Notebook: single changes to a helical minibinder against an acyl carrier protein

The landmark of this site is a serine on the target, the residue that in acyl carrier proteins carries the phosphopantetheine arm. The target is the acyl carrier protein from Myxococcia, possibly one domain of a longer chain. The binder is a 91-residue minibinder. Structures and outcomes here are computed, not measured: the effect of each change is inferred from how favorably a structure prediction model rates the interface.

Target sequence: MSSTEELVPKVRAYVLSNFPVADPGAVTNSASLMELGIVDSTGLLEVFEWLRDEFSIEVADAEMVPDNFDSIASIAAYVGRKTAAG
Starting binder sequence: HSGSGAAGRARRRALRKEYAWNKMIHDLNGLMLVRAIQRYRRARRNGDSDDDVERAFDNIIDNAISLVRSAFDVIDVAREMAEAEADADNN

Folding the sequences together gives this model.
Amino acid sequence: MSSTEELVPKVRAYVLSNFPVADPGAVTNSASLMELGIVDSTGLLEVFEWLRDEFSIEVADAEMVPDNFDSIASIAAYVGRKTAAG
Amino acid sequence: HSGSGAAGRARRRALRKEYAWNKMIHDLNGLMLVRAIQRYRRARRNGDSDDDVERAFDNIIDNAISLVRSAFDVIDVAREMAEAEADADNN
């Protein structure tokens, strides 16, 4: 599972199932999760725990940036990079 | 050089987003520090090995450093925002 395209549905299902989403249609894969109010500090901690449990990923401090975690697409791309290390 | 135009507005918007993100990471680091302290206390109560207790303590120190670093990241962006607002006012 190294393709970002295969990871996007899994990340999307997680976000929609585990966070308070008033309008799933507004949550596009590129939409900012912080700006939509879906993810705050507690929610991001839950995301990191999920990545550990589901993908065996430990998120380093330097990796805690919006380009890695502020959208479904970004999270999927991040997971793809961490699991494709060969 | 262009504090009042479209580029200046875009920069201020980007800085506000960065500030909000840095605040979120700082809050997250606070939560992680609390959890690190709780893990250390449990390791002590449970009689875990000296190596495990020392590792739990080192984790507290690491999280405290991260919390302080993220506080400075918030301060740095706040300073940049103040500069960007001052540039917007110079017309």

The serine is S41, at the start of a target helix. Around it lie a greasy patch (M34, L44, L45, F48, M64, V65, P66, F69) and a set of acids (E35, D40, E49, D61, D70). In the starting model, the binder's first helix covers most of this surface. Its W21 sits in the middle, K17 and A20 lie to one side, and M24, L28, L31 and R35 continue along the helix. The second helix adds S66 and R69, both facing the target's D61. Each mutant below carries one change and is compared with the running best, which at first is this starting design.

1. The change is L to V at position 31, on the binder's first helix. Predicted effect on target engagement: reduced relative to the running best. L31 packs against the target's S41 and T42, while V31 keeps no lasting contact with the target. Valine is shorter than leucine, so it probably fails to reach the surface that leucine covers. The running best keeps L31.

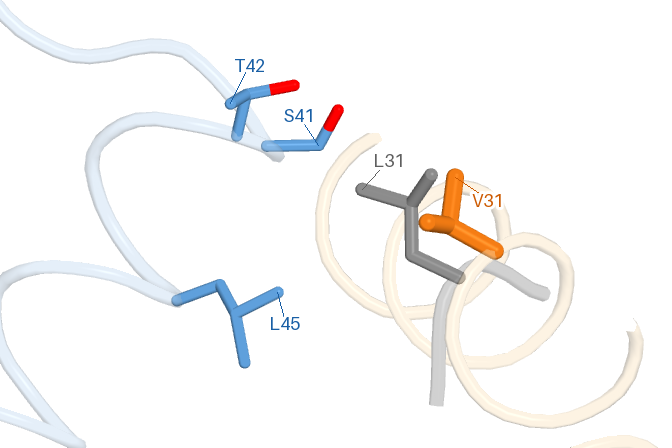
Close-up of L31V, with the old side chain in gray, the new one in orange and the target's S41, T42 and L45 in blue. Dashes in these pictures mark polar contacts in a single prediction; only those that persist from model to model count as bonds in the text.

2. The next mutant has K to Q at position 17, near the start of the first helix's contact surface. With this change, the binder is predicted to bind the target less readily. K17 lies against the target's E35 and forms a salt bridge with it; Q17 keeps only a hydrogen bond to the same residue. Glutamine has no charge to offer an acid, which may account for the loss. L31 also loses its contacts with S41 and T42 in this model, so the damage is not confined to position 17. K17 stays.

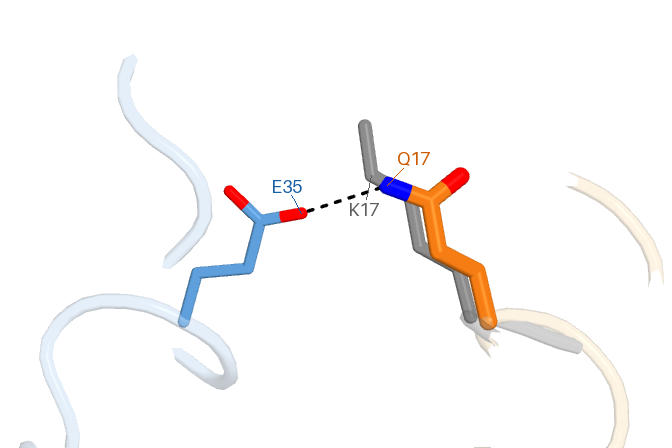
Close-up of K17Q beside the target's E35.

3. Here the change is S to K at position 66, on the binder's second helix. The mutant's modelled binding is weaker than that of the running best. S66 makes a hydrogen bond to the target's D61, and K66 replaces it with a salt bridge and some packing on the same acid. Judged by that contact alone, the change looks like a good exchange, so the local picture does not explain the result. The one recorded loss is elsewhere, where K17 no longer packs on E35. S66 is retained.

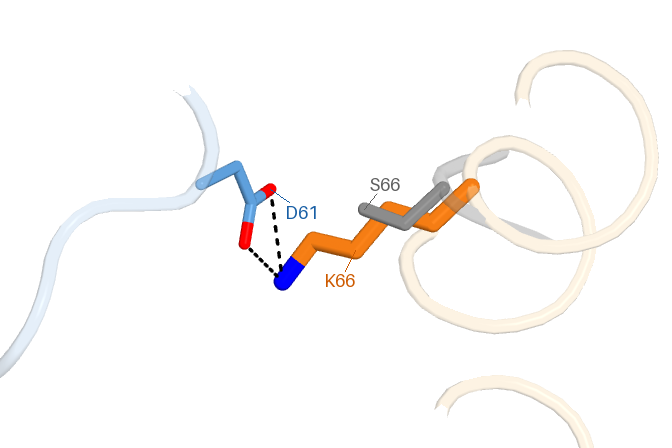
Close-up of S66K beside the target's D61.

4. This mutant has R to Y at position 35, toward the far end of the first helix's contact surface. With the running best as the point of comparison, the predicted outcome is a loss. R35 rests on the target's L45 and forms a salt bridge with E49. Y35 still rests on L45 but has nothing for the acid. Tyrosine is neutral, so the missing charge pairing is a plausible reason. R35 remains in place.

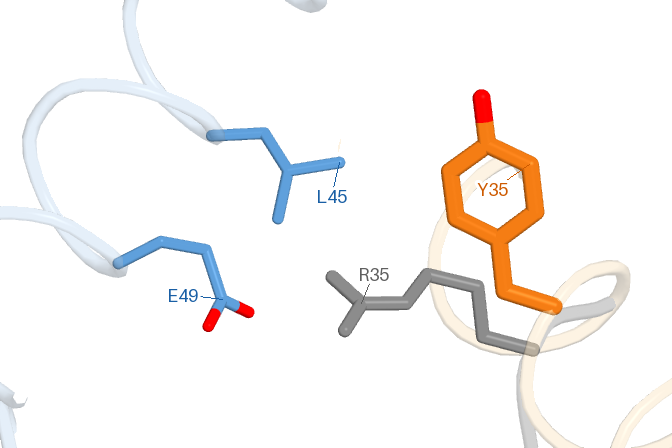
Close-up of R35Y beside the target's L45 and E49.

5. The change is N to K at position 29, on the first helix. Predicted effect on target engagement: improved relative to the running best. N29 has no lasting contact with the target, whereas K29 forms a salt bridge with D61 and packs on M64. A long, positively charged side chain suits a spot with an acid and a greasy residue within reach, and that probably underlies the gain. K29 is carried forward, and the mutants that follow are built on it. In this new running best, K17 only grazes M34 and E35, without its earlier salt bridge.

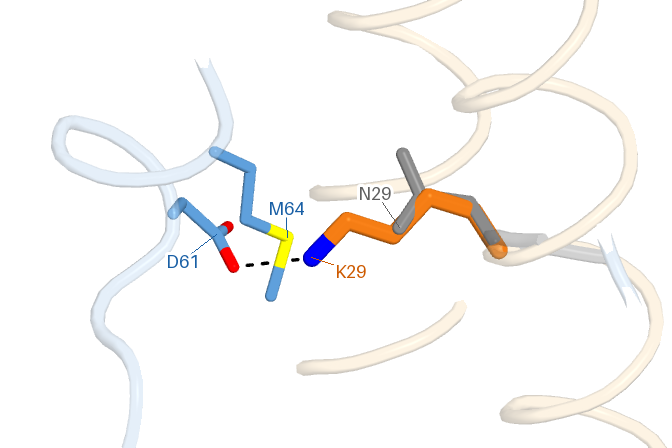
Close-up of N29K beside the target's D61 and M64.

6. Now W becomes L at position 21, in the middle of the first helix's contact surface. The binder is predicted to bind the target much less readily. W21 packs on the target's M34, L44, M64, V65, P66, F69 and D70, and its side chain hydrogen-bonds to the backbone of M64. For L21, the model settles on no reliable arrangement, so its contacts cannot be read. Leucine is greasy but much smaller than tryptophan and cannot hydrogen-bond through its side chain, so it is likely a poor substitute in so broad a contact. W21 stays.

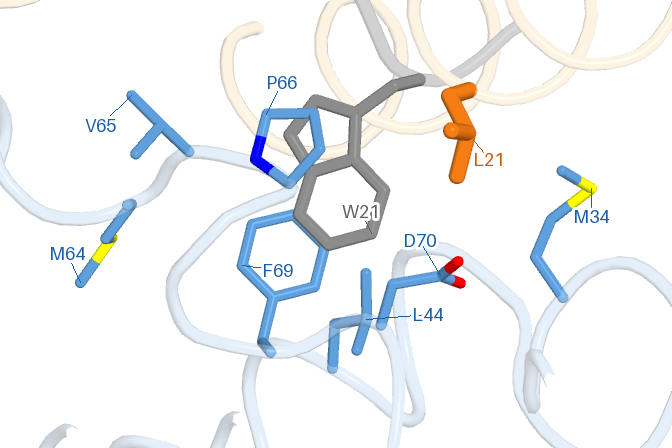
Close-up of W21L among the target's M34, L44, M64, V65, P66, F69 and D70.

7. The mutant has D to H at position 27, on the first helix close to the target's S41. Its modelled binding is on par with that of the running best. D27 makes only slight contact with S41; H27 packs on it and hydrogen-bonds to it. The binder's M24 also gains a hydrogen bond to S41 through its backbone. These extra contacts bring no predicted benefit, and the contacts do not say why. The running best keeps D27.

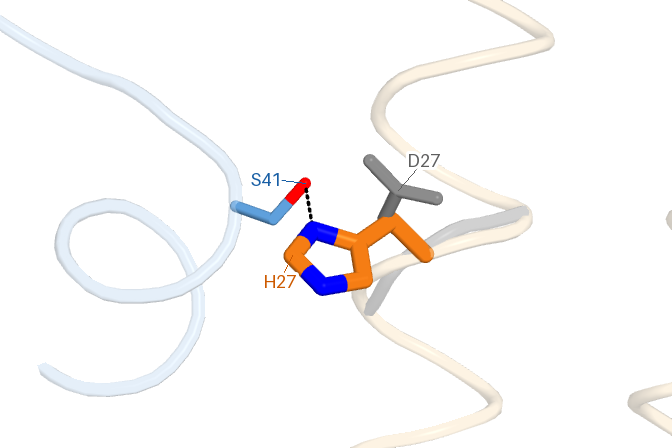
Close-up of D27H beside the target's S41.

8. Position 21 is changed again, this time from W to V. Against the running best, the predicted outcome is a large loss. As with leucine, no dependable pose emerges, so there are no new contacts to describe. Valine is smaller still and has no polar group in its side chain, so it probably cannot replace either the broad packing of W21 or its hydrogen bond to M64. W21 stays.

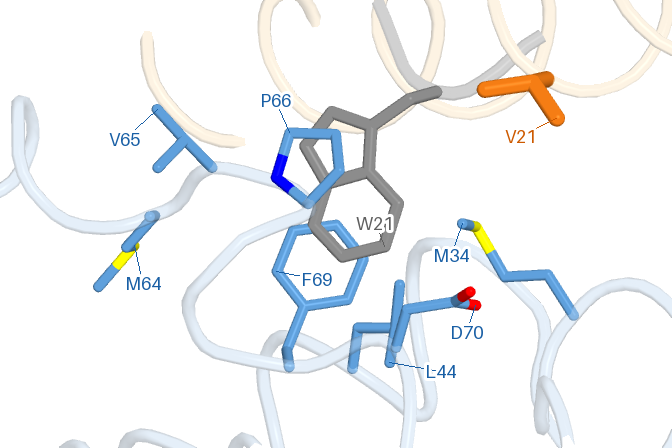
Close-up of W21V among the target's M34, L44, M64, V65, P66, F69 and D70.

9. The change is K to L at position 17. Predicted effect on target engagement: comparable to the running best. K17 now only brushes the target's M34 and E35, and L17 packs more firmly on E35. Leucine brings bulk but no charge or hydrogen bond for an acidic neighbor, which may be why the closer contact adds nothing. K17 is kept.

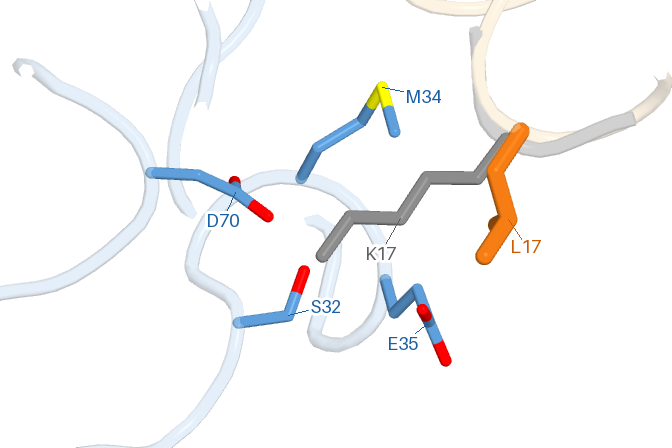
Close-up of K17L near the target's S32, M34, E35 and D70.

10. In this mutant, S becomes Q at position 66, on the second helix. The binder is predicted to bind the target about as before. S66 hydrogen-bonds to the target's D61; Q66 packs on D61 without that bond. One modest polar contact seems to have been traded for another modest contact, which fits a neutral result. S66 is retained.

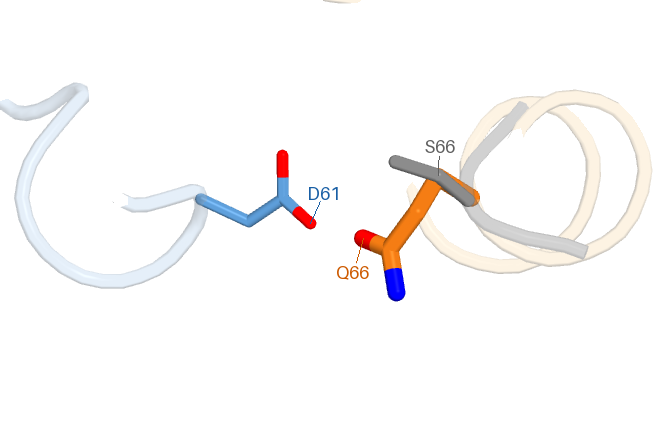
Close-up of S66Q beside the target's D61.

11. The change is L to Y at position 28, on the first helix. The mutant's modelled binding is on par with that of the running best. L28 packs on the target's S41, L44, L45 and F48. Y28 keeps S41, L45 and F48, and exchanges L44 for M64. Nearby, M24 picks up L44 as W21 lets go of it. Both leucine and the aromatic tyrosine can cover a greasy patch, so the contacts shift but the overall prediction does not. L28 remains.

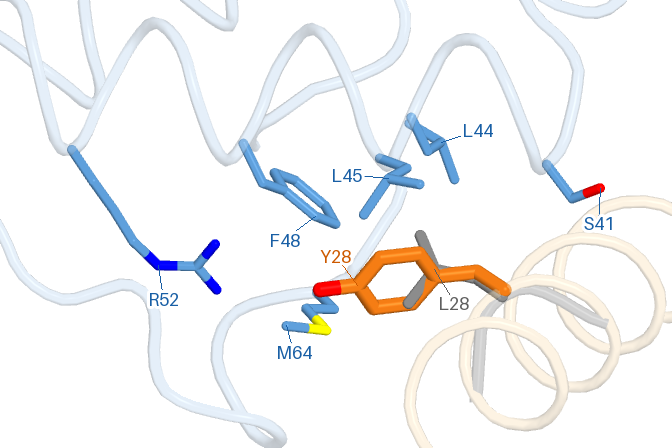
Close-up of L28Y near the target's S41, L44, L45, F48, R52 and M64.

12. Position 21 is tested with W to M. With the running best as the point of comparison, the predicted outcome is a large loss. This time a pose can be read: M21 still packs on the target's M34, P66 and D70, but L44, M64, V65, F69 and the hydrogen bond to M64 are gone. A20 lets go of M34, and K29 loses both its salt bridge with D61 and its packing on M64. I25 and M32 make some new contacts with P66, M64 and D61. Methionine is long and greasy but lacks tryptophan's broad aromatic surface, which probably explains the thinner contact. W21 stays.

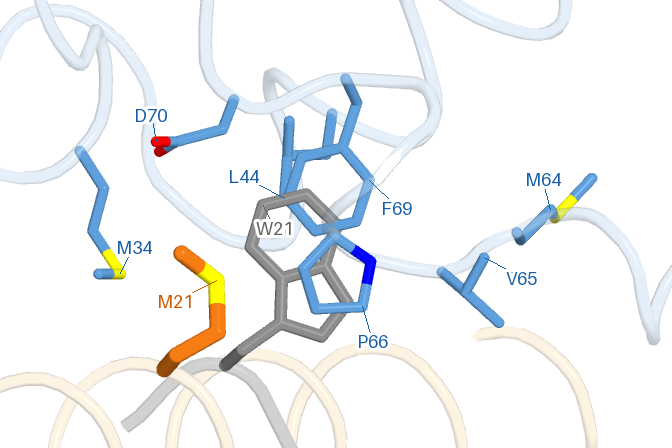
Close-up of W21M among the target's M34, L44, M64, V65, P66, F69 and D70.

13. The change is K to Y at position 17. Predicted effect on target engagement: improved relative to the running best. Where K17 only grazes M34 and E35, Y17 packs on both, reaches P66 as well and hydrogen-bonds to D70. Tyrosine combines an aromatic ring with a polar hydroxyl, a pairing that suits a mixed greasy and acidic corner and likely accounts for the gain. Y17 is carried forward beside K29.

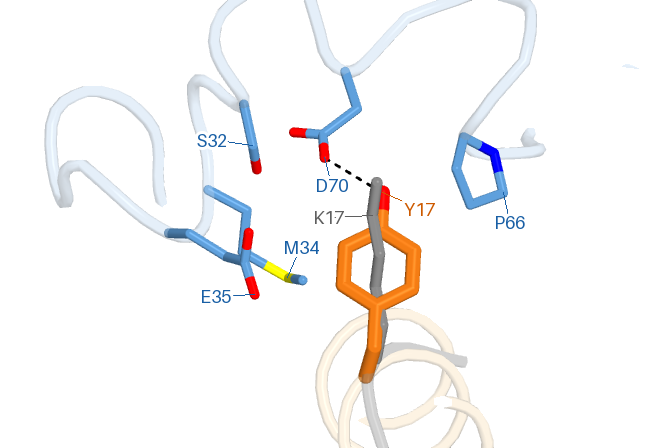
Close-up of K17Y near the target's S32, M34, E35, P66 and D70.

14. Here R becomes L at position 35. The binder is predicted to bind the target about as before. R35 packs on the target's L45 and pairs with E49. L35 only skims L45 and leaves E49 without a partner, while M32 also drops its contact with L45. On contacts alone a loss would be expected, and they do not explain why none appears. R35 is kept.

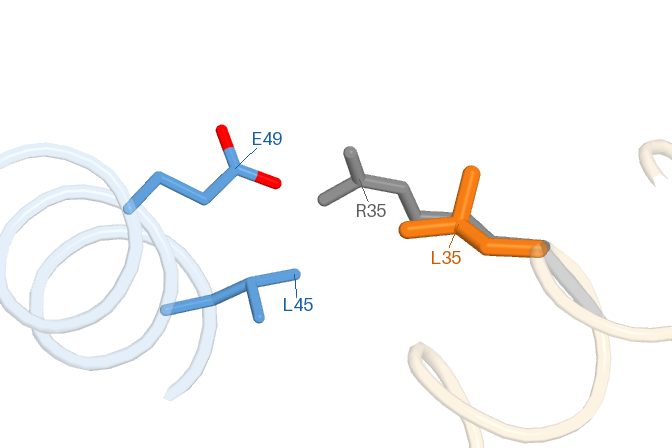
Close-up of R35L beside the target's L45 and E49.

15. The mutant has N to A at position 63, on the second helix. Its modelled binding is on par with that of the running best. Neither N63 nor A63 has a lasting contact with the target, so a neutral result is unsurprising. N63 stays.

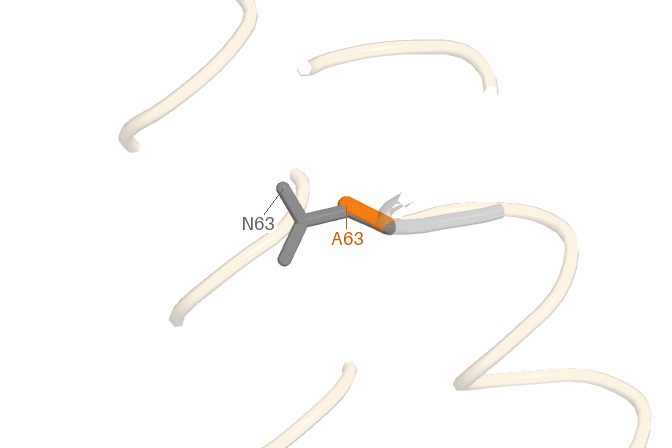
Close-up of N63A, where no target residue is close enough to be drawn.

16. The change is I to Q at position 25, on the first helix. Against the running best, the predicted outcome is a large loss. I25 makes only light contact with the target's L44 and M64. Q25 packs on M64 and hydrogen-bonds to its backbone, but W21 loses its own hydrogen bond and packing there, and K29 also lets go of M64. The polar newcomer seems to compete with W21 for the same spot. I25 is retained.

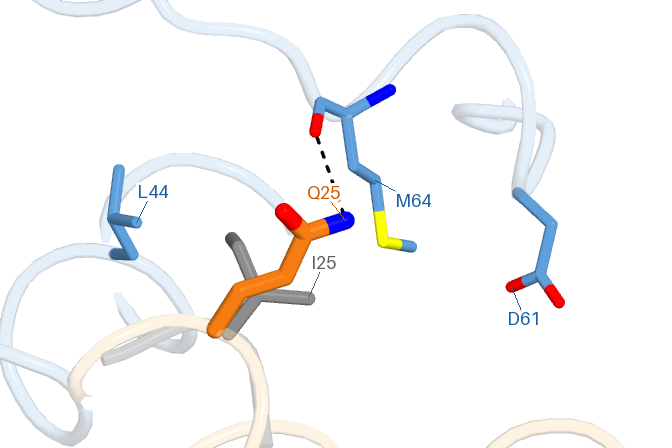
Close-up of I25Q near the target's L44, D61 and M64.

17. The last change is W to D at position 21. Predicted effect on target engagement: greatly reduced relative to the running best. The model again gives no trustworthy pose. Aspartate is small and negatively charged, so it probably suits neither the greasy patch nor the neighboring D70. W21 stays.

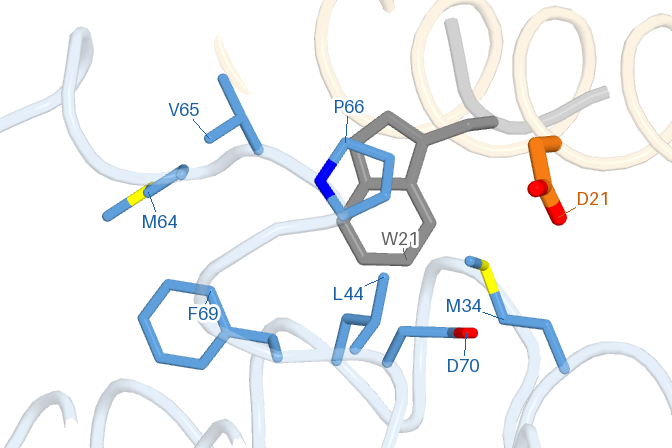
Close-up of W21D among the target's M34, L44, M64, V65, P66, F69 and D70.

The best design is therefore the mutant from trial 13, which differs from the start by K29 and Y17. It is predicted to bind far better than the starting design, and its modelled interface is a confident one. Whether it binds in reality is unknown.

Final binder sequence: HSGSGAAGRARRRALRYEYAWNKMIHDLKGLMLVRAIQRYRRARRNGDSDDDVERAFDNIIDNAISLVRSAFDVIDVAREMAEAEADADNN

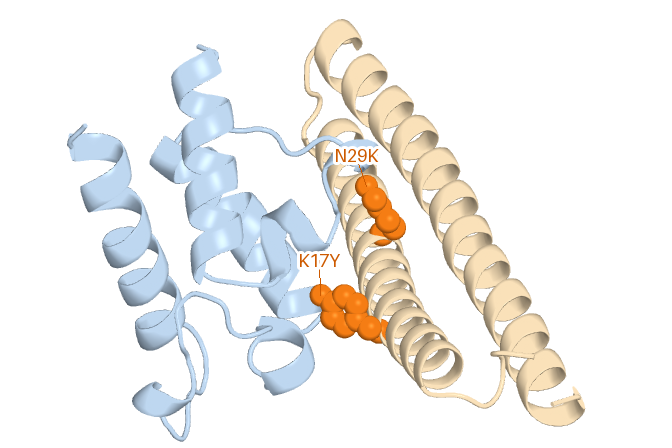
The whole final complex, with the target in pale blue, the binder in pale orange and the side chains that differ from the start as orange spheres.

What this target wants from a binder, as far as the predictions go, is first a tryptophan at position 21, set into the greasy patch formed by M34, L44, M64, V65, P66 and F69. Leucine, valine, methionine and aspartate all fare far worse there. Its neighborhood matters too: at position 25 the predictions favor isoleucine over a glutamine that takes up W21's place at M64.

Around that center, they favor side chains matched to the nearby acids. Lysine at position 29 reaches D61 and M64. Tyrosine at position 17 covers M34, E35 and P66 and bonds to D70; leucine there merely equals lysine, and glutamine falls below it. Positive charge is not a remedy everywhere, since lysine at position 66 also pairs with D61 yet is predicted to do worse, while serine and glutamine there come out even.

Along the rest of the helix, leucine is preferred to the shorter valine at position 31, and either leucine or tyrosine serves at position 28. Position 35 is less certain: losing arginine for tyrosine costs binding in the starting design, but losing it for leucine costs nothing in the later one. Positions 27 and 63 tolerate the single change tried at each. The things to avoid are shrinking or charging the central tryptophan, placing a competing polar group beside it, and assuming that each added contact must improve the design.